Client: My target is a DUF6140 family protein from Bacteroidales: MALFKVSVIRSYRGPSVVIEPGMSVQVSQFQLIDPVCFNGGQSVQDAFMRIYGIDLKKAGLLNVAYLRSERIG

The starting minibinder is: GGIDLNKIYEITFDDGKSIRVRGKILRAFVRVERKKYPNFPDDLSAEETVEAMRQVLQAKRDESEAAMAAFMAEVEAVAQ

Structure prediction before any mutation:
């Protein structure tokens, strides 16, 4: 079981969504694979929706240009 | 700066192994990502592009060598 911190590394300002550095979520998973890239990033999508109310997939932001993952446990 | 299409860029994985790609491969990677993600930026520096590509390739390699090879084939096809 691995714990990842997934952080915003690039600002985005759109009509329906704003993200900025300093925003982050924590996700856990069995796989030692970048959660942004694993299973379509579903765990990261769910966490951002729960914590910030942001639909990253709909906004086209669920990718490595905006998000960085770091294993923290 | 921007991507120099003819320069060789080195992508280094977590275990220290590396691959080398020409800048046209980095540009193709950006095109692949922009097809998937409409707001994927088109103004990344070469260094930011190398790191973004490294993250995707590292994840593919962690899944399997076949997944990494398939992703590289997709990027190479776009580079043509």
């Amino acid at each position: 079981m691995a714990l990842f911190k997934v952080s915003v590394i690039r600002s985005y300002r759109g009509p329906s969504v704003v993200i900025e550095p300093g925003m982050s979520v924590q996700v856990s998973q069995f796989q030692l694979i970048d959660p942004v890239c694993f299973n379509g990033g579903q765990s990261v999508q769910d966490a951002f929706m729960r914590i910030y109310g942001i639909d990253l997939k709909k906004a086209g932001l669920l990718n490595v240009a905006y998000l960085r993952s770091e294993r923290i446990g | 700066g921007g991507i120099d299409l003819n320069k060789i860029y080195e992508i280094t994985f977590d275990d220290g192994k590396s691959i080398r790609v020409r800048g046209k491969i980095l540009r193709a990677f950006v095109r692949v990502e922009r097809k998937k993600y409409p707001n994927f930026p088109d103004d990344l520096s070469a260094e930011e592009t190398v790191e973004a590509m490294r993250q995707v390739l590292q994840a593919k390699r962690d899944e399997s060598e076949a997944a990494m090879a398939a992703f590289m084939a997709e990027v190479e096809a776009v580079a043509q």

What does the site look like?

Consultant: It is mostly loops, including the target's Arg10, Tyr12, Leu32 to Phe38 and Gly60 to Tyr66, with Arg68 on a strand. The binder meets it with a loop and its second helix. All structures and binding outcomes here are computed, not measured.

Client: How does predicted affinity change with Asn39Tyr, Leu44Ala and Glu48Trp in the binder?

Consultant: It falls sharply, and the mutant has no reliable placement. Loop residue Asn39 originally hydrogen-bonds to the target's Tyr12 and Ala59 backbone, while Leu44 grazes its Arg10 and Glu48 forms a salt bridge there. Those polar links may be missed, but no swap can be singled out.

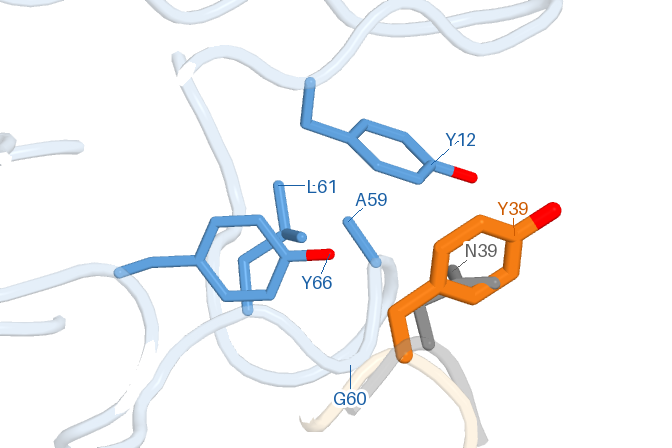
Asn39Tyr overlaid on the parent's pose, with the old side chain gray, the new one orange and target residues, including Tyr12, Ala59 and Tyr66, blue. The close-ups each come from a single predicted structure, whose polar contacts are dashed; a bond that most other predictions lack is treated as absent in the text.

Client: Do Pro38Ser, Pro41Gln and Gln55Asn enhance binding?

Consultant: No, predicted binding is greatly diminished, with no dependable pose. In the parent, Pro38 brushes target Gly60, Pro41 rests against target Arg10, Ala65 and Tyr66, and Gln55 meets target Val64 and Arg68. Replacing both prolines could loosen the loop, though the shorter side chain at 55 may also matter.

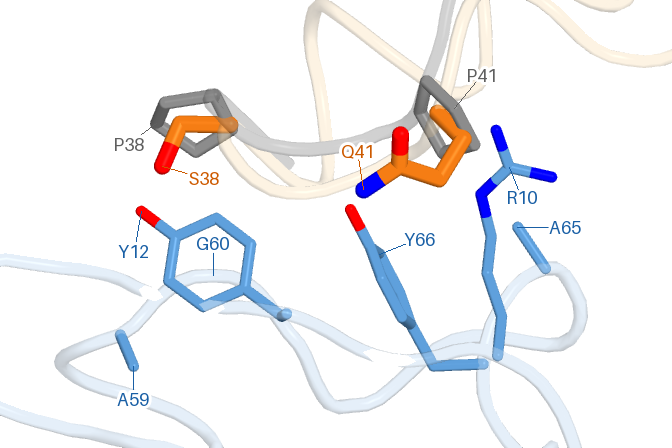
Pro41Gln and Pro38Ser overlaid on the parent's pose, near target Arg10, Gly60, Ala65 and Tyr66.

Client: Is binding preserved with Ala46Val, Val56Tyr and Glu76Ala?

Consultant: No, it is predicted to be reduced. Binder positions 46 and 76 make no lasting target contact either way. At 56, in the second helix, valine contacts target Val64, whereas tyrosine meets target Cys37. That shift is a plausible cause, but it isn't isolated.

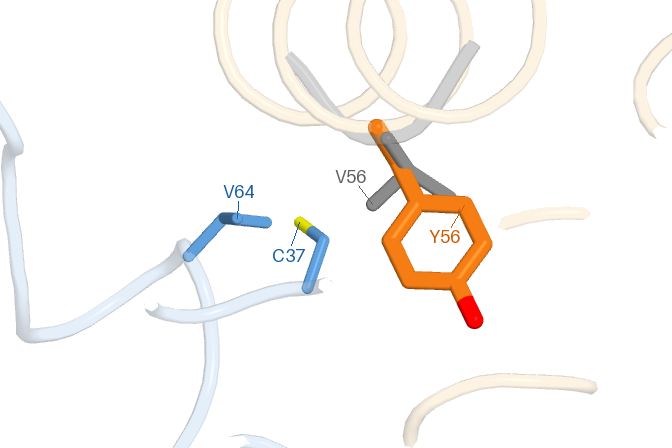
Val56Tyr with target Cys37 and Val64.

Client: Does Glu48Trp alone leave binding better or worse than the parent's?

Consultant: Much worse, by prediction. This helix position trades its salt bridge with target Arg10 for contact with target Ile9. A large neutral ring seems a poor substitute for an acid beside that positive charge.

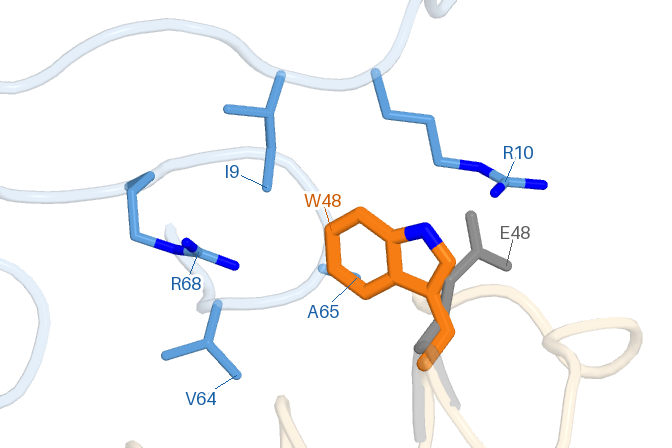
Glu48Trp with target Ile9 and Arg10.

Client: Say we engineer in Phe40Asp, Asp43Leu and Gln55Leu. Gain, loss or no real change?

Consultant: A large predicted loss, and the docking becomes uncertain. The swaps remove Phe40's ring from target Asn63 and Ala65, Asp43's salt bridge with target Arg10, and Gln55's amide near target Val64 and Arg68. Any of them could contribute.

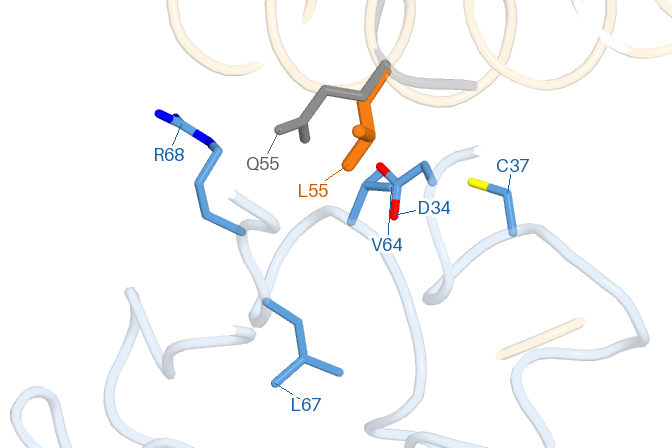
Gln55Leu overlaid on the parent's pose, near target Asp34, Val64 and Arg68.

Client: What does Phe40Leu do to predicted affinity?

Consultant: It falls steeply. Phenylalanine in this loop lies against target Asn63 and Ala65, while leucine only skims them and Tyr66. Being hydrophobic is apparently not enough, and the broad, flat ring probably supplies the fit.

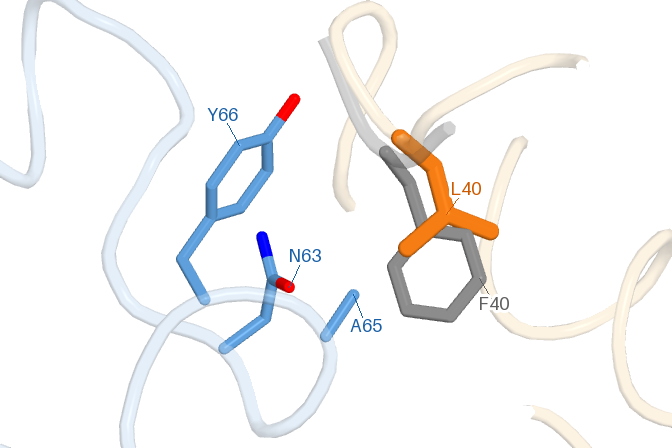
Phe40Leu with target Asn63, Ala65 and Tyr66.

Client: Is binding enhanced by Pro41Trp?

Consultant: No, it is greatly diminished in the prediction, and no trustworthy pose emerges. Proline nestles against target Arg10, Ala65 and Tyr66, where tryptophan is probably too large.

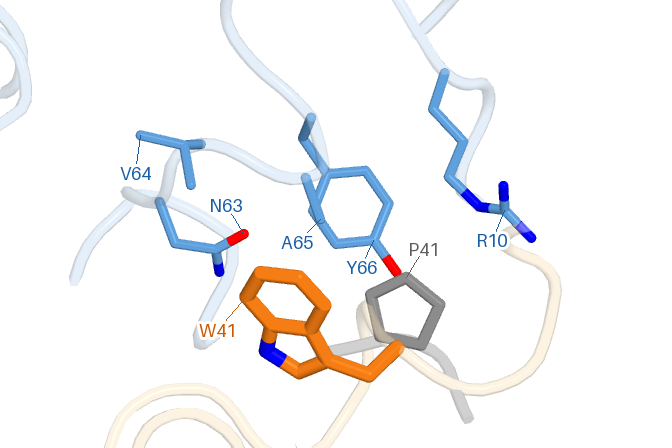
Pro41Trp overlaid on the parent's pose, near target Arg10, Ala65 and Tyr66.

Client: Does Tyr37Phe preserve binding?

Consultant: Predicted binding is preserved and improved, so this mutant becomes the parent. Both rings at this loop position contact target Leu62 and Asn63. Only a hydroxyl is removed, and the contacts don't explain the gain.

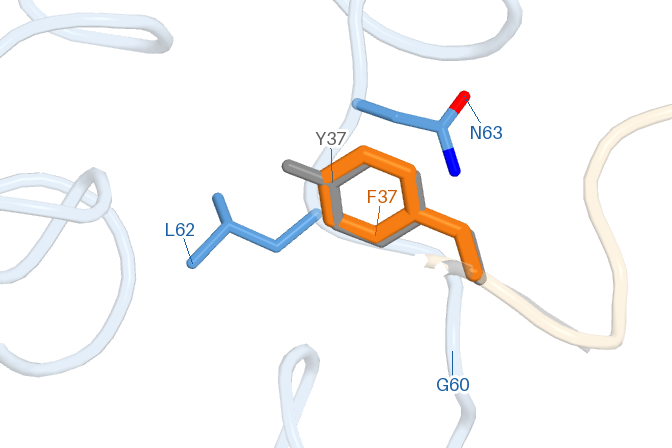
Tyr37Phe with target Gly60, Leu62 and Asn63.

Client: Better or worse with Pro41Asp, Ala59Asn and Asp62Glu?

Consultant: Far worse, as modelled, with the binder's position unresolved. Pro41 gives up its ring beside target Arg10, Ala65 and Tyr66. In the binder's helix, Ala59, which touches target Cys37, and Asp62, which grazes target Leu32 and Ile33, both grow. Crowding or the new loop charge could be responsible.

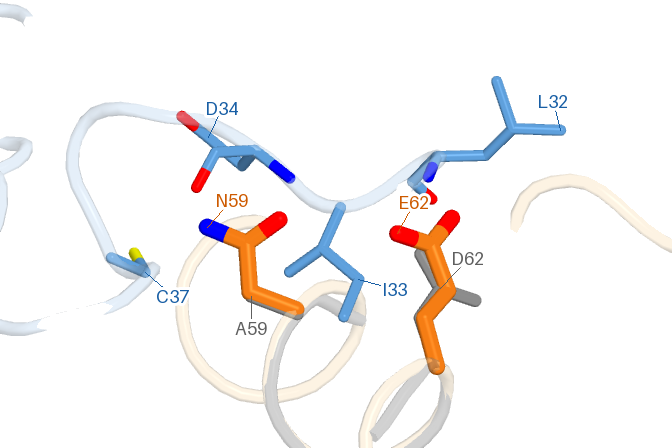
Ala59Asn and Asp62Glu overlaid on the parent's pose, near target Leu32, Ile33 and Cys37.

Client: Suppose we put in just Ala59Arg. Gain or loss?

Consultant: A heavy predicted loss, without a credible docked arrangement. The binder's alanine sets its methyl group against target Cys37, and that spot likely cannot accommodate a long, charged side chain.

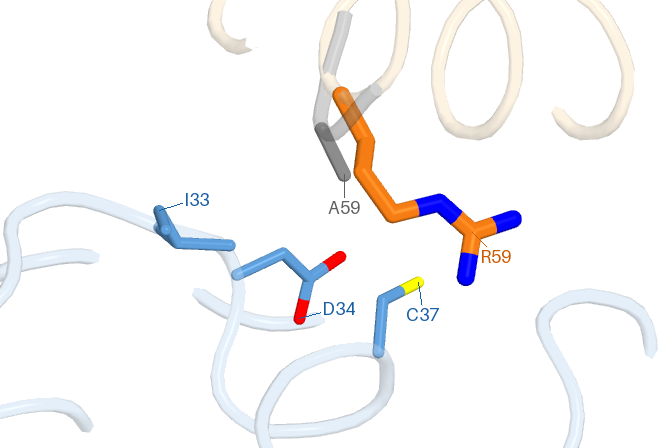
Ala59Arg overlaid on the parent's pose, near target Ile33, Asp34 and Cys37.

Client: Describe the change in predicted affinity from Pro41Ala.

Consultant: It holds about steady, and the parent stays. Alanine keeps the contact with target Arg10 but loses Ala65 and Tyr66. Relative to the current parent, binder Glu48 and Glu51 gain salt bridges to target Arg10 and Arg68, respectively, and binder Ala52 settles against target Val64, perhaps compensating. Given the tryptophan result, small size seems to matter more than proline itself.

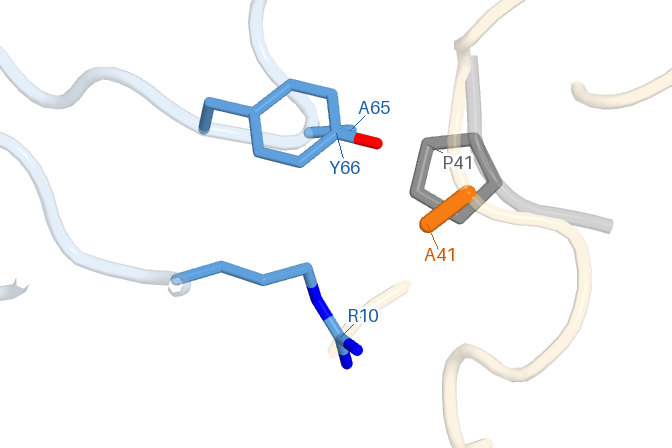
Pro41Ala with target Arg10, Ala65 and Tyr66.

Client: Is binding enhanced by Glu33Met, Phe37Asp and Pro38Phe?

Consultant: Yes, enhanced in the prediction, and all three carry forward. Position 33, in the first helix, goes from no stable contact to brushing target Asn63. Position 37 moves from target Leu62 and Asn63 to Gly60. Where Pro38 has no steady partner, Phe38 lies along target Lys58, Ala59 and Gly60. A ring covering that stretch may help, but the credit belongs to the set.

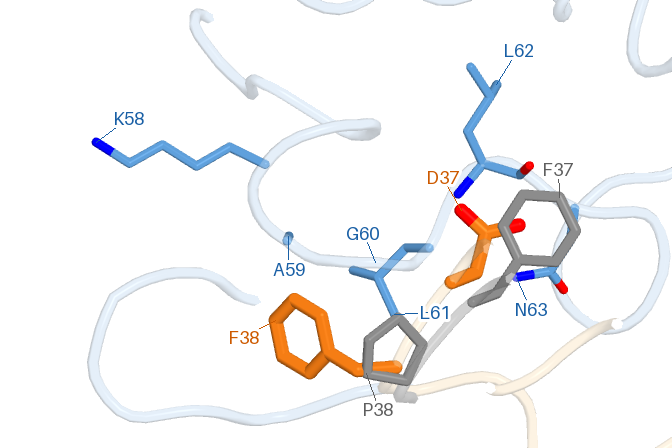
Phe37Asp and Pro38Phe with target Lys58 through Asn63.

Client: Is binding preserved with Ala52Trp?

Consultant: No, predicted binding is severely reduced, and the pose is in doubt. This helix alanine only just reaches target Val64, but a light contact need not mean spare room. Tryptophan may hold the helix away from the target.

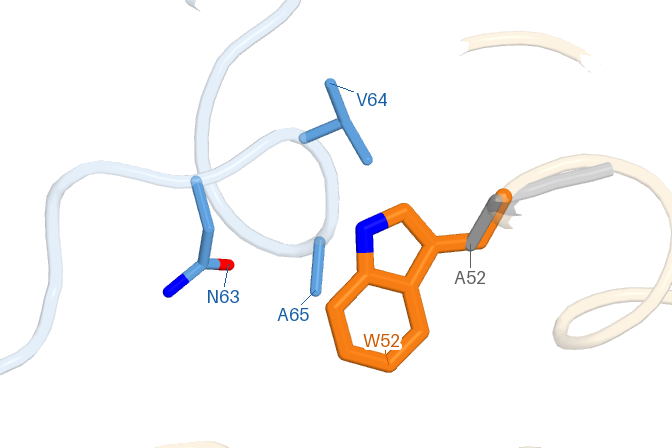
Ala52Trp overlaid on the parent's pose, near target Asn63, Val64 and Ala65.

Client: Does Phe40Val bind better or worse than the parent?

Consultant: Much worse is the prediction, with no convincing placement. Valine is shorter even than leucine, so it probably cannot cover target Asn63 and Ala65 as the ring does.

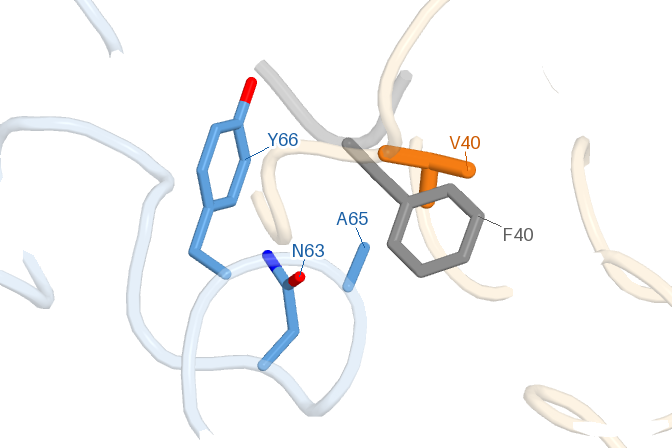
Phe40Val overlaid on the parent's pose, near target Asn63, Ala65 and Tyr66.

Client: Say we introduce Gln55Met. Gain, loss or no real change?

Consultant: A large predicted loss, leaving the bound geometry unclear. In this parent, Gln55 leans on target Val64. Methionine has similar reach but lacks the amide, which suggests that the position needs a polar tip, although glutamine's contacts alone don't show why.

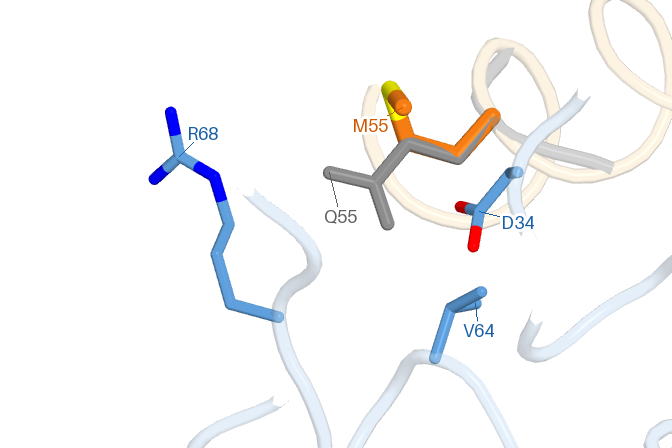
Gln55Met overlaid on the parent's pose, near target Asp34, Val64 and Arg68.

Client: And how does predicted affinity respond to Gln55Arg?

Consultant: It rises, and the swap is kept. Arginine retains the contact with target Val64, adds a salt bridge to target Asp34 and hydrogen-bonds to the target backbone at Val64 and Leu67. Its long stem and charged tip appear to serve both the nonpolar and polar parts of this patch, as methionine cannot.

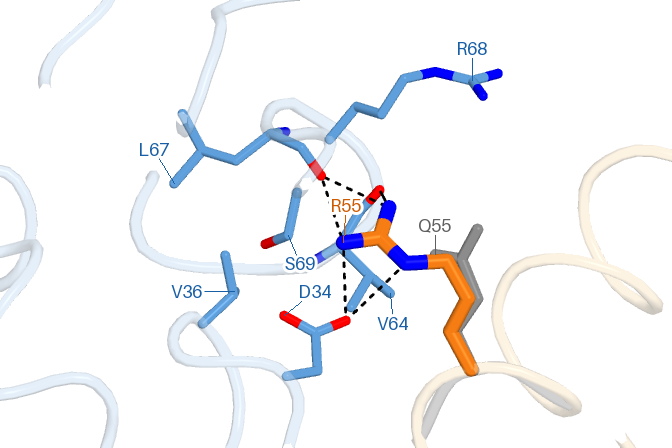
Gln55Arg with target Asp34, Val64 and Leu67.

Client: Which design comes out best overall?

Consultant: That mutant, carrying Glu33Met, Tyr37Asp, Pro38Phe and Gln55Arg relative to the start. It is predicted to bind far better than the starting design, with a confidently modelled interface.

Its sequence is: GGIDLNKIYEITFDDGKSIRVRGKILRAFVRVMRKKDFNFPDDLSAEETVEAMRRVLQAKRDESEAAMAAFMAEVEAVAQ

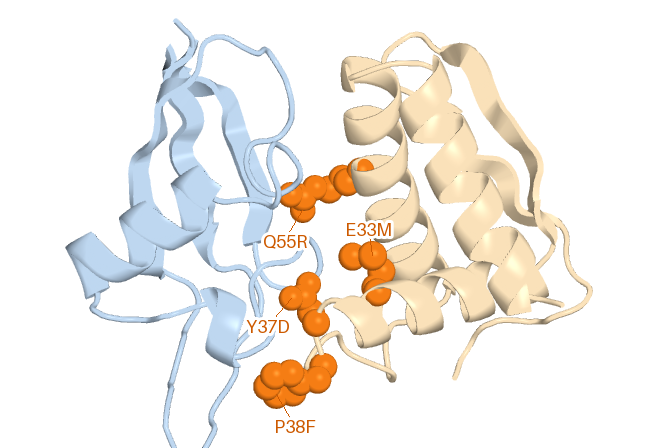
The final complex, with the target pale blue, the binder pale orange and side chains that differ from the start as orange spheres.

Client: So what does this target want from a binder?

Consultant: In the binder's loop, the predictions favor an aromatic ring at 40 against target Asn63 and Ala65, and a small residue, proline or alanine, at 41. They favor Phe38 over target Ala59 and Gly60, at least alongside Asp37 and Met33. Asn39 hydrogen-bonds to target Tyr12 and the target backbone, and Asp43 pairs with target Arg10, though neither is changed on its own.

In the second helix, they favor arginine at 55, reaching target Asp34 and nearby backbone, with compact residues at 52 and 59 facing target Val64 and Cys37. Val56 and Glu48 also look worth keeping, although the latter's salt bridge is not a steady feature of the final model. They argue against tryptophan at 41, 48 or 52, arginine at 59, smaller aliphatic side chains at 40 and methionine at 55.